Student: The target is the archaeal UPF0292 protein Mtc_0513: MMDERERLAEIQAILDELASRAAEGAVILVEGRRDKASLEELGVKGNIVMTSQKQLFNLAECVSRQHKDIIILSDWDVRGDEVARSAEAFLKSNCARPDVEIRRRLRLLTQKEIMDVESLYGYMERLKSQCITKQAGTRR

The starting binder is a nanobody: QLQLVESGGGLVQAGGSMRLSCAASGSISKYLMGWHRQAPGKQRELVAAIWRDTIVYDDSVKGRFTISRDNTKNTVYLQMNSLKVEDTAVYYCAREAGLSLEFAYWGQGTQVTVSS

Structure prediction before any mutation:
Amino acid sequence: MMDERERLAEIQAILDELASRAAEGAVILVEGRRDKASLEELGVKGNIVMTSQKQLFNLAECVSRQHKDIIILSDWDVRGDEVARSAEAFLKSNCARPDVEIRRRLRLLTQKEIMDVESLYGYMERLKSQCITKQAGTRR
Amino acid sequence: QLQLVESGGGLVQAGGSMRLSCAASGSISKYLMGWHRQAPGKQRELVAAIWRDTIVYDDSVKGRFTISRDNTKNTVYLQMNSLKVEDTAVYYCAREAGLSLEFAYWGQGTQVTVSS
């Protein structure tokens, strides 16, 4: 079982990768406004696009005109899996390069506690707080 | 490069009070900040730490010491009450590196001496 400190570090590394790729021009697809706000609170800035405002087929066509690197971060529940699968297929058909691997990594690290990016900010805050309280009186 | 400067140390009688300050040259609001102390011949030990609303204390100082911060002044405080001779040490301010929750940035320290 991965401990809390190790999980915190692994999720932070994913967020750093996300931030770096967004700074290099990757588009991040999330489902809604609260997902976007959660990522921004975690320090991920850039082109974050919400799938809730358009049909996925039209969104994929629109985004793929200007951007080829697309990171899909739909919810990791049953419905979000369907969104991810459909978005990936539509983006590939428009010659883009969708990435579903970051979503899979986040799901594996968090699925016992949360099912979406919206909850990730609060989860990370709880996880860090738990790590700090466990380390009271700890050496450096 | 982040700089941390401690102040407020000195000589105090047992049972007295003292307030330490740590001025940072950059923002501290998103980081774990801590006070550590090192008595002669002993290892440096965490006294108190603060991150957002999460505060932790070493058992030896609970109820006597209070850590706080002012993010607008980039300053962390340690209010020390009911001081004991065993609280005598050099007190260091520190900030985490971020990824591992390990303290990486250290001040030069301020001496606190508690006399009986």

How does it sit on the target?

Tutor: Every structure and binding effect here is computed, not measured. Numbering runs sequentially along each chain, without an antibody scheme.

The nanobody rests against a mostly helical surface. In CDR2, W51 lies across target E125, K128, S129 and I132, while R52 forms a salt bridge with target E125. Binder L32, T54 and V56 gather around target I132. In CDR3, E96 pairs with target K128, and residues 99 to 101 reach target R5, Q12, K128 and C131. This design is our first parent, the best so far, against which edits are judged.

Student: Does the L32->F/E102->Q variant retain less affinity than the parent?

Tutor: Yes, it is predicted to retain less. Binder L32 rests on target I132, while binder E102 only grazes target R5. A phenyl ring may crowd I132, but the variant has no reliable pose to confirm that.

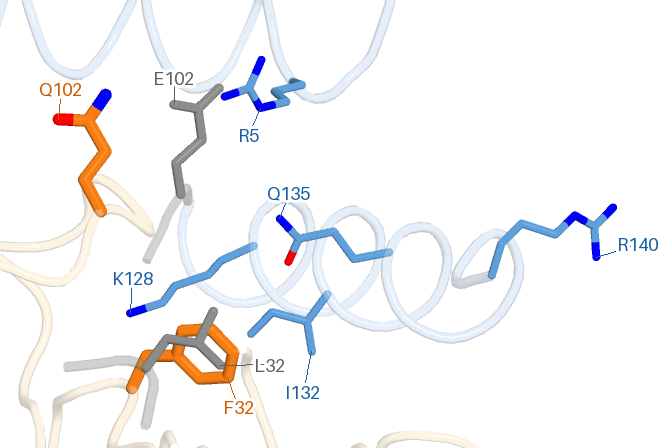
L32->F/E102->Q near target R5, K128 and I132, with old side chains gray, new ones orange and target residues blue. Throughout, dashed lines are the polar contacts of just the one model drawn; only those that persist from model to model count as bonds in the text.

Student: Is W51->N/L99->V/L101->Y expected to keep, gain or lose binding?

Tutor: It is expected to lose a great deal. Asparagine probably covers much less helix than tryptophan does. However, the leucines touching target Q12, K128 and C131 change too, so the cause is unresolved.

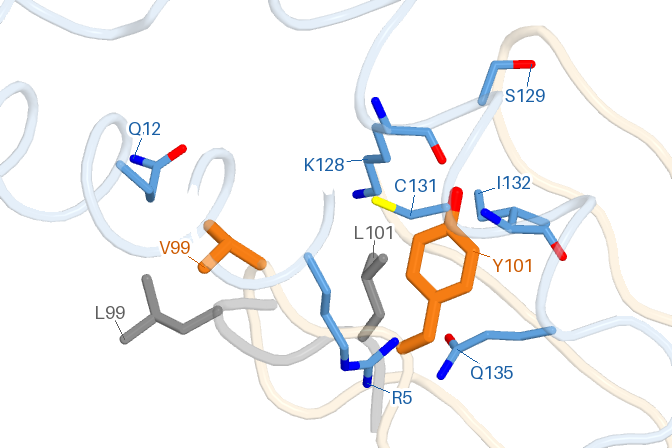
L99->V/L101->Y laid onto the parent's pose, near target Q12, K128 and C131.

Student: Were the binder to carry W51->Y/E102->D, how would it fare?

Tutor: Worse than the parent, by prediction. Tyrosine offers a smaller ring to the target's E125 to I132 stretch, and aspartate shortens an acid near target R5. Both edits are conservative, and the contacts don't explain the loss.

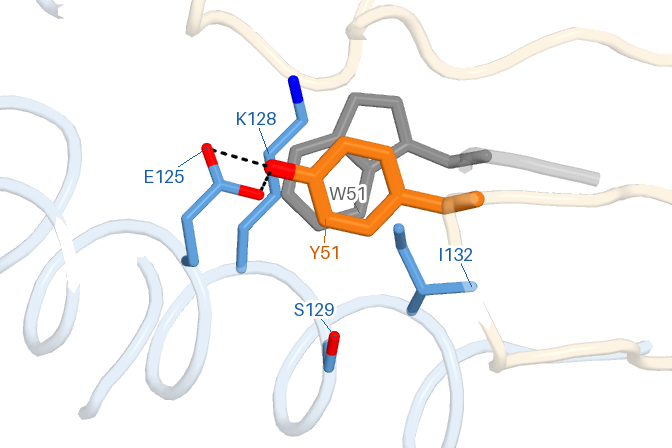
W51->Y beside target E125, K128, S129 and I132.

Student: Does Y57->F/E96->D/L99->I hold the target less tightly than the parent?

Tutor: Yes, its computed binding is weaker. Binder Y57 has no lasting contact, so the changes facing target K128 and Q12 are the more direct suspects. Where the new side chains settle is uncertain.

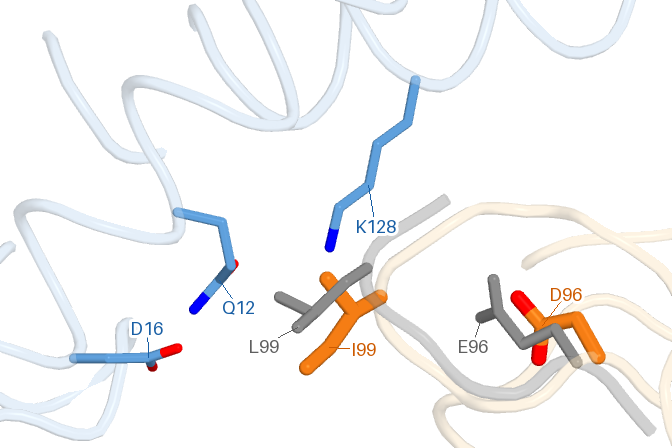
E96->D/L99->I with target Q12, D16 and K128.

Student: Should K30->G/W51->Q/R52->K keep, gain or lose binding?

Tutor: The prediction is a large loss. Binder K30 only brushes target K128, but glutamine removes the broad ring at 51. Lysine keeps the charge at 52, yet may miss arginine's hydrogen bond to target Y121.

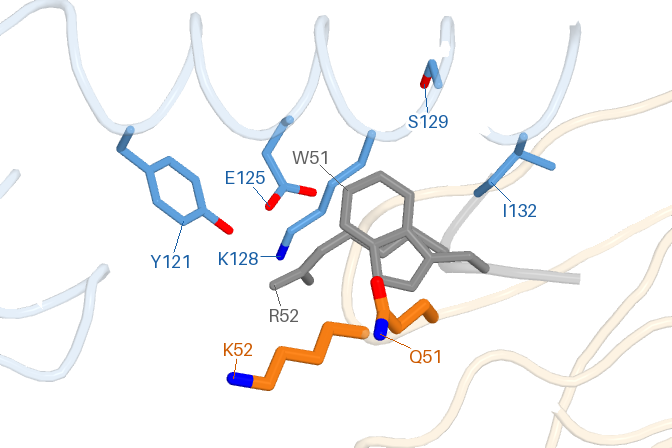
W51->Q/R52->K near target Y121, E125 and K128.

Student: How would the binder fare with E96->N/S100->T/E102->D?

Tutor: It is modelled as worse than the parent. Neutral asparagine cannot form the salt bridge to target K128, a plausible cost. Binder S100 hydrogen-bonds to target R5 through backbone atoms and E102 hardly reaches it, so those edits are harder to read.

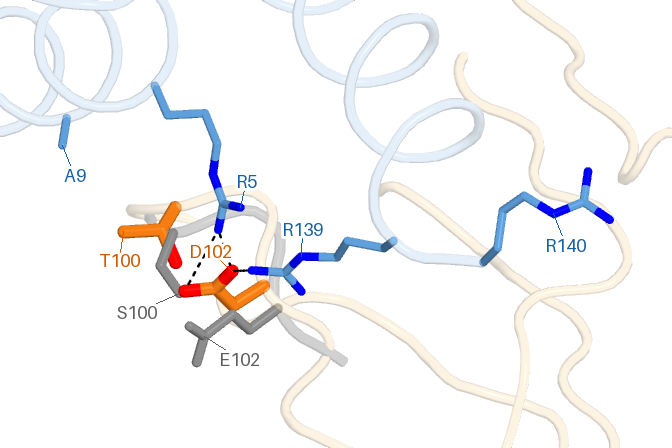
S100->T/E102->D near target R5, A9 and R140.

Student: Does L32->N/R52->S/E102->F retain less affinity?

Tutor: Yes, far less is predicted. Asparagine puts a polar group beside the target's hydrophobic I132, serine gives up the salt bridge to target E125, and phenylalanine adds bulk near target R5. Any of these could contribute.

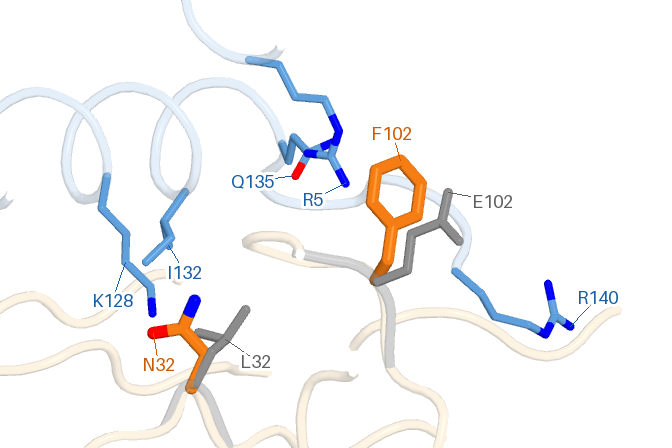
L32->N/E102->F laid onto the parent's pose, near target R5 and I132.

Student: Would K30->R/L101->F keep, gain or lose binding?

Tutor: It is expected to lose binding. Position 30 stays positive, while the leucine lying against target K128 and C131 becomes a rigid ring. That ring may fit poorly, though no dependable pose emerges.

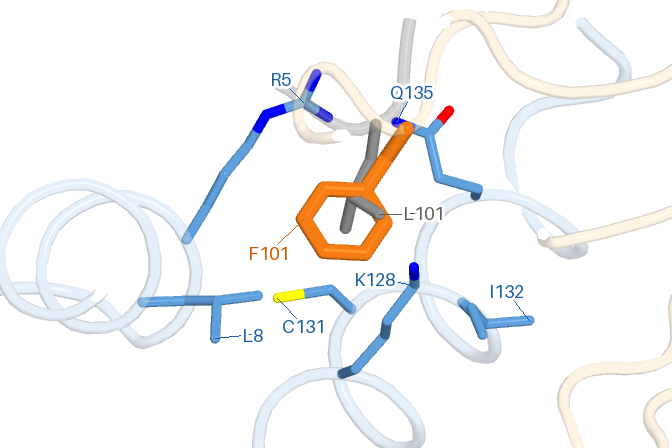
L101->F among target R5, L8, K128 and C131.

Student: Were it to carry W51->F/E96->T, how would it compare?

Tutor: Far worse than the parent, as computed. Both original residues contact target K128. Shrinking the ring while removing the acid plausibly weakens packing and charge pairing around the same lysine.

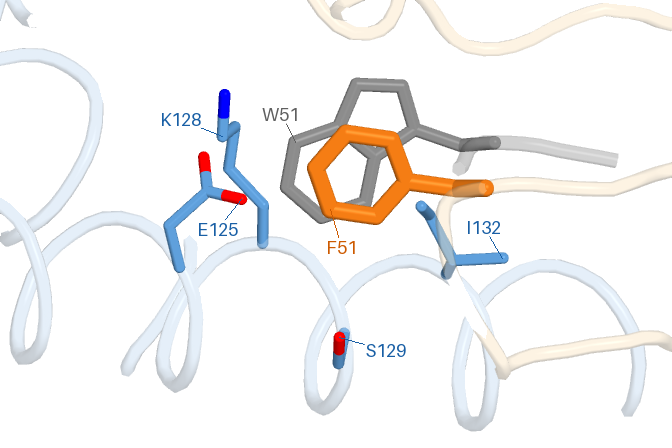
W51->F against target E125, K128, S129 and I132.

Student: Is affinity lower with K30->P/L32->H/V56->P?

Tutor: Yes, predicted affinity is much lower. Binder L32 and V56 both touch target I132, and V56 also meets target A136. Histidine makes that patch more polar, and the prolines may distort CDR1 and CDR2.

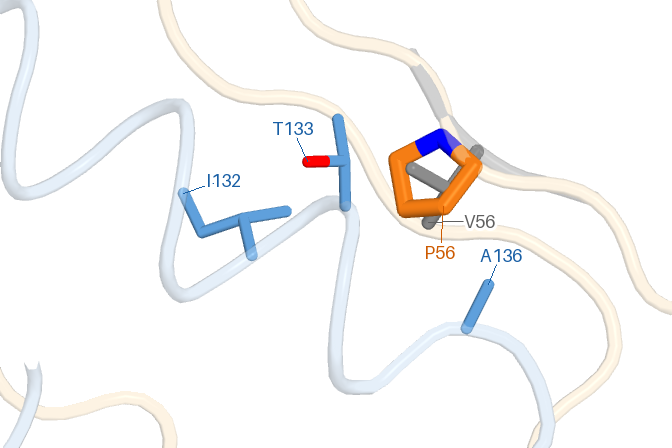
V56->P laid onto the parent's pose, by target I132, T133 and A136.

Student: Does W51->E/V56->L/E96->Y keep, gain or lose binding?

Tutor: It is predicted to lose heavily. Glutamate replaces a ring with a negative charge beside target E125, possibly repelling it. Meanwhile, target K128 loses its partner acid at 96, and a larger side chain faces target I132.

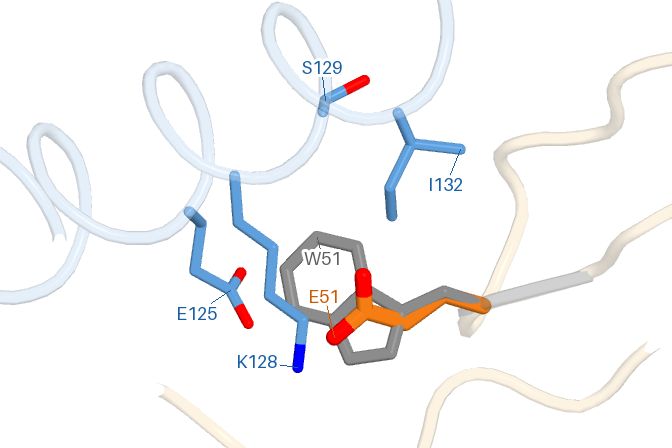
W51->E laid onto the parent's pose, near target E125, K128 and I132.

Student: How would W51->E/E96->T fare?

Tutor: Far worse than the parent in the predictions. Binder V56 is intact here, so replacing the ring and the acid is enough for a large loss. An acid at 51 apparently cannot make up for them.

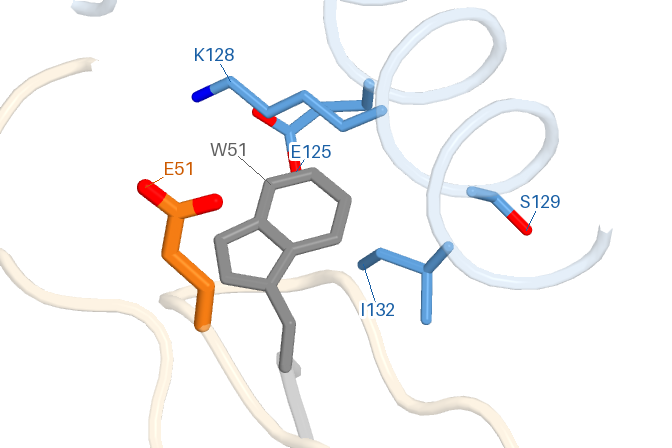
W51->E with target E125, K128, S129 and I132.

Student: Does R52->F/L101->E/E102->Q retain less affinity?

Tutor: Yes, much less is expected. Phenylalanine cannot reproduce arginine's polar bonds to target Y121 and E125. Glutamate also brings charge to where leucine lies against target C131, which may be costly to bury.

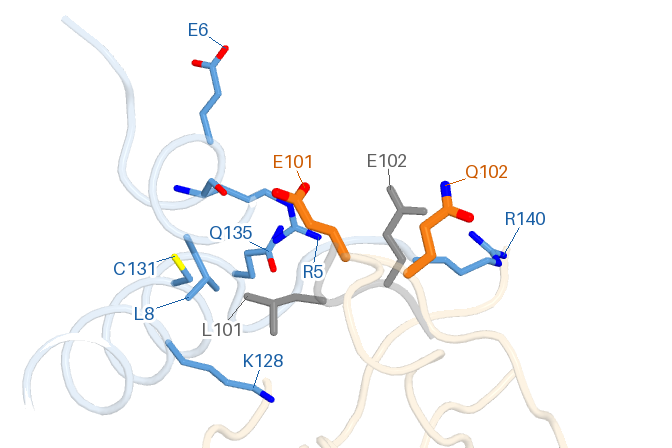
L101->E/E102->Q laid onto the parent's pose, near target R5, K128 and C131.

Student: Is W51->Y/R52->L/L99->F expected to keep, gain or lose binding?

Tutor: It is expected to gain, and becomes the new parent. Y51 covers the same target residues as tryptophan. L52 still leans on target E125, without the salt bridge or the hydrogen bond to target Y121. F99 trades target Q12 for L42, Y121 and K128, whose nonpolar surfaces suit a ring.

Elsewhere, binder K30 gains a salt bridge to target E41, and binder L46 meets target R139. Binder T54 stops packing against target S129, and binder S100 loses its bond to target R5. F99 is a plausible source of the gain, but no variant isolates it. W51->Y also appears in an earlier losing variant, so its companions seem to matter.

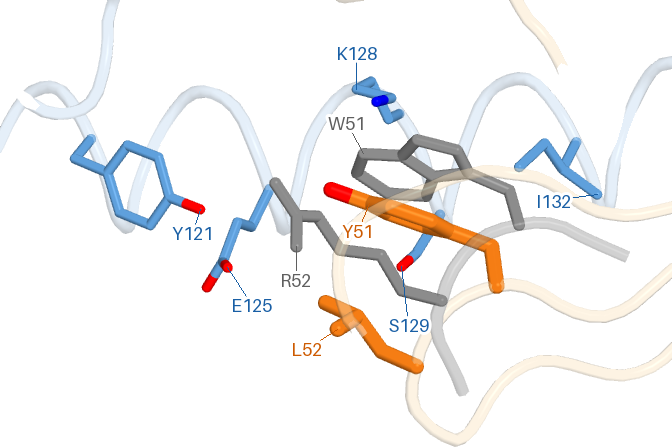
W51->Y/R52->L beside target Y121, E125, K128 and I132.

Student: Were this parent to carry L52->G/E96->S, how would it fare?

Tutor: Far worse, by prediction. Glycine has no side chain to rest on target E125, and serine has no charge to pair with target K128. Losing both probably loosens the hold on that helix.

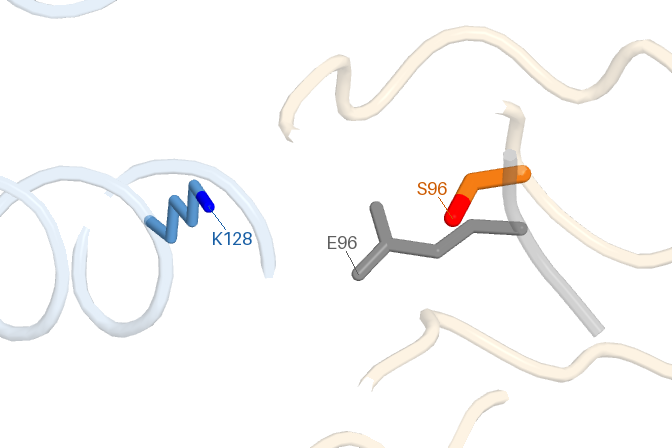
E96->S next to target K128.

Student: Does D53->E/E96->D retain less affinity than the parent?

Tutor: No, it is predicted to hold far more, and both edits carry forward. Binder position 53 has no steady target contact before or after. D96 keeps the salt bridge to target K128 but drops glutamate's packing against it. Binder L46 also leaves target R139, and binder L101 leaves target I132.

These contacts don't explain so large a gain. The shorter acid may suit this parent, but E96->D also belongs to an earlier losing variant, and D53->E could matter indirectly.

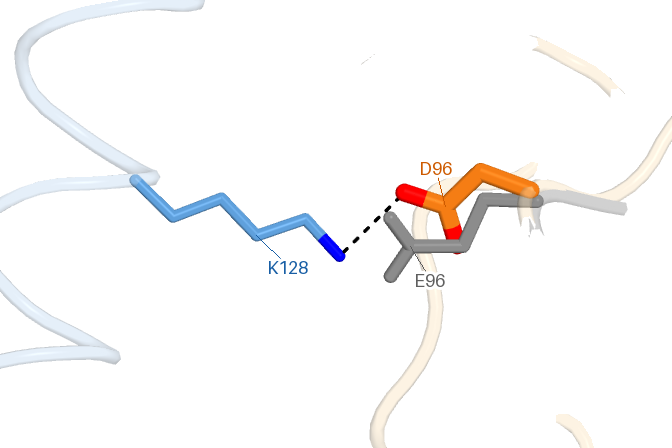
E96->D next to target K128.

Student: Should Y31->F/T54->N/F99->L keep, gain or lose binding?

Tutor: A large loss is predicted. In this parent, F99 nestles among target L8, L42, Y121, M124 and K128, a space leucine may underfill. Binder T54 touches target I132 and binder Y31 skims target K128, so those edits may share the blame.

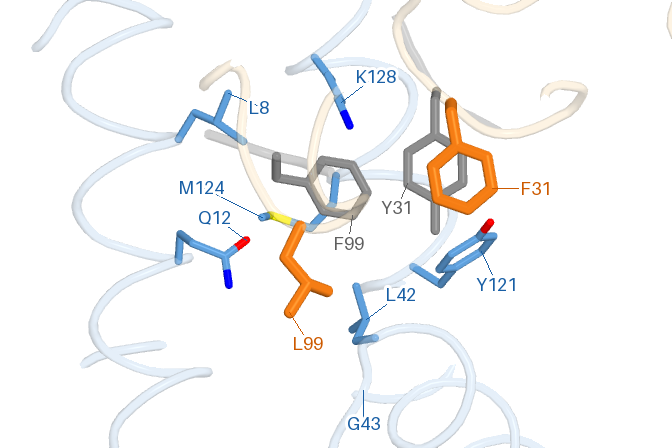
Y31->F/F99->L near target L8, L42, Y121, M124 and K128.

Student: Which design comes out best overall?

Tutor: The one carrying W51->Y/R52->L/D53->E/E96->D/L99->F. It has a confidently modelled interface and is predicted to bind far better than the start.

Its sequence is: QLQLVESGGGLVQAGGSMRLSCAASGSISKYLMGWHRQAPGKQRELVAAIYLETIVYDDSVKGRFTISRDNTKNTVYLQMNSLKVEDTAVYYCARDAGFSLEFAYWGQGTQVTVSS

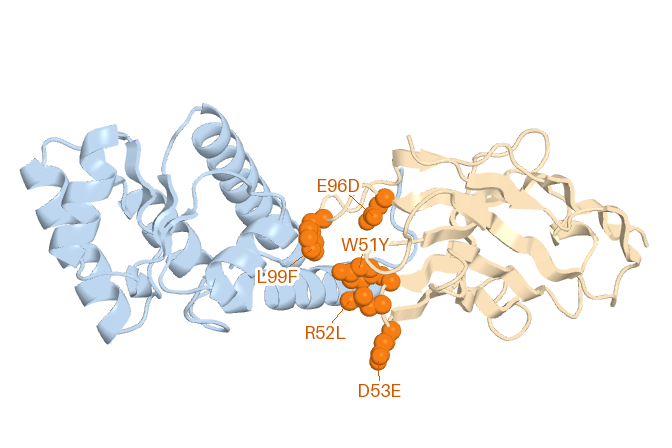
The whole final complex, with the target pale blue, the binder pale orange and side chains that differ from the start as orange spheres.

Student: What does this target want from a binder?

Tutor: The predictions favor surrounding target K128 with an acid at binder position 96, an aromatic ring at 51 and leucine at 101. The best combination uses D96 and Y51, with F99 reaching the hydrophobic patch of target L8, L42, Y121 and M124. Binder L32, T54 and V56 cover target I132, and binder K30 pairs with target E41. Leucine can serve at 52, so a salt bridge to target E125 is dispensable in this setting.

Because the edits come in groups, single-position lessons remain inferences. Still, the predictions argue against neutralizing 96, putting nonaromatic polar residues at 51, cutting 52 down to serine or glycine, adding rings or charge at 101, and introducing more polar residues or proline around target I132.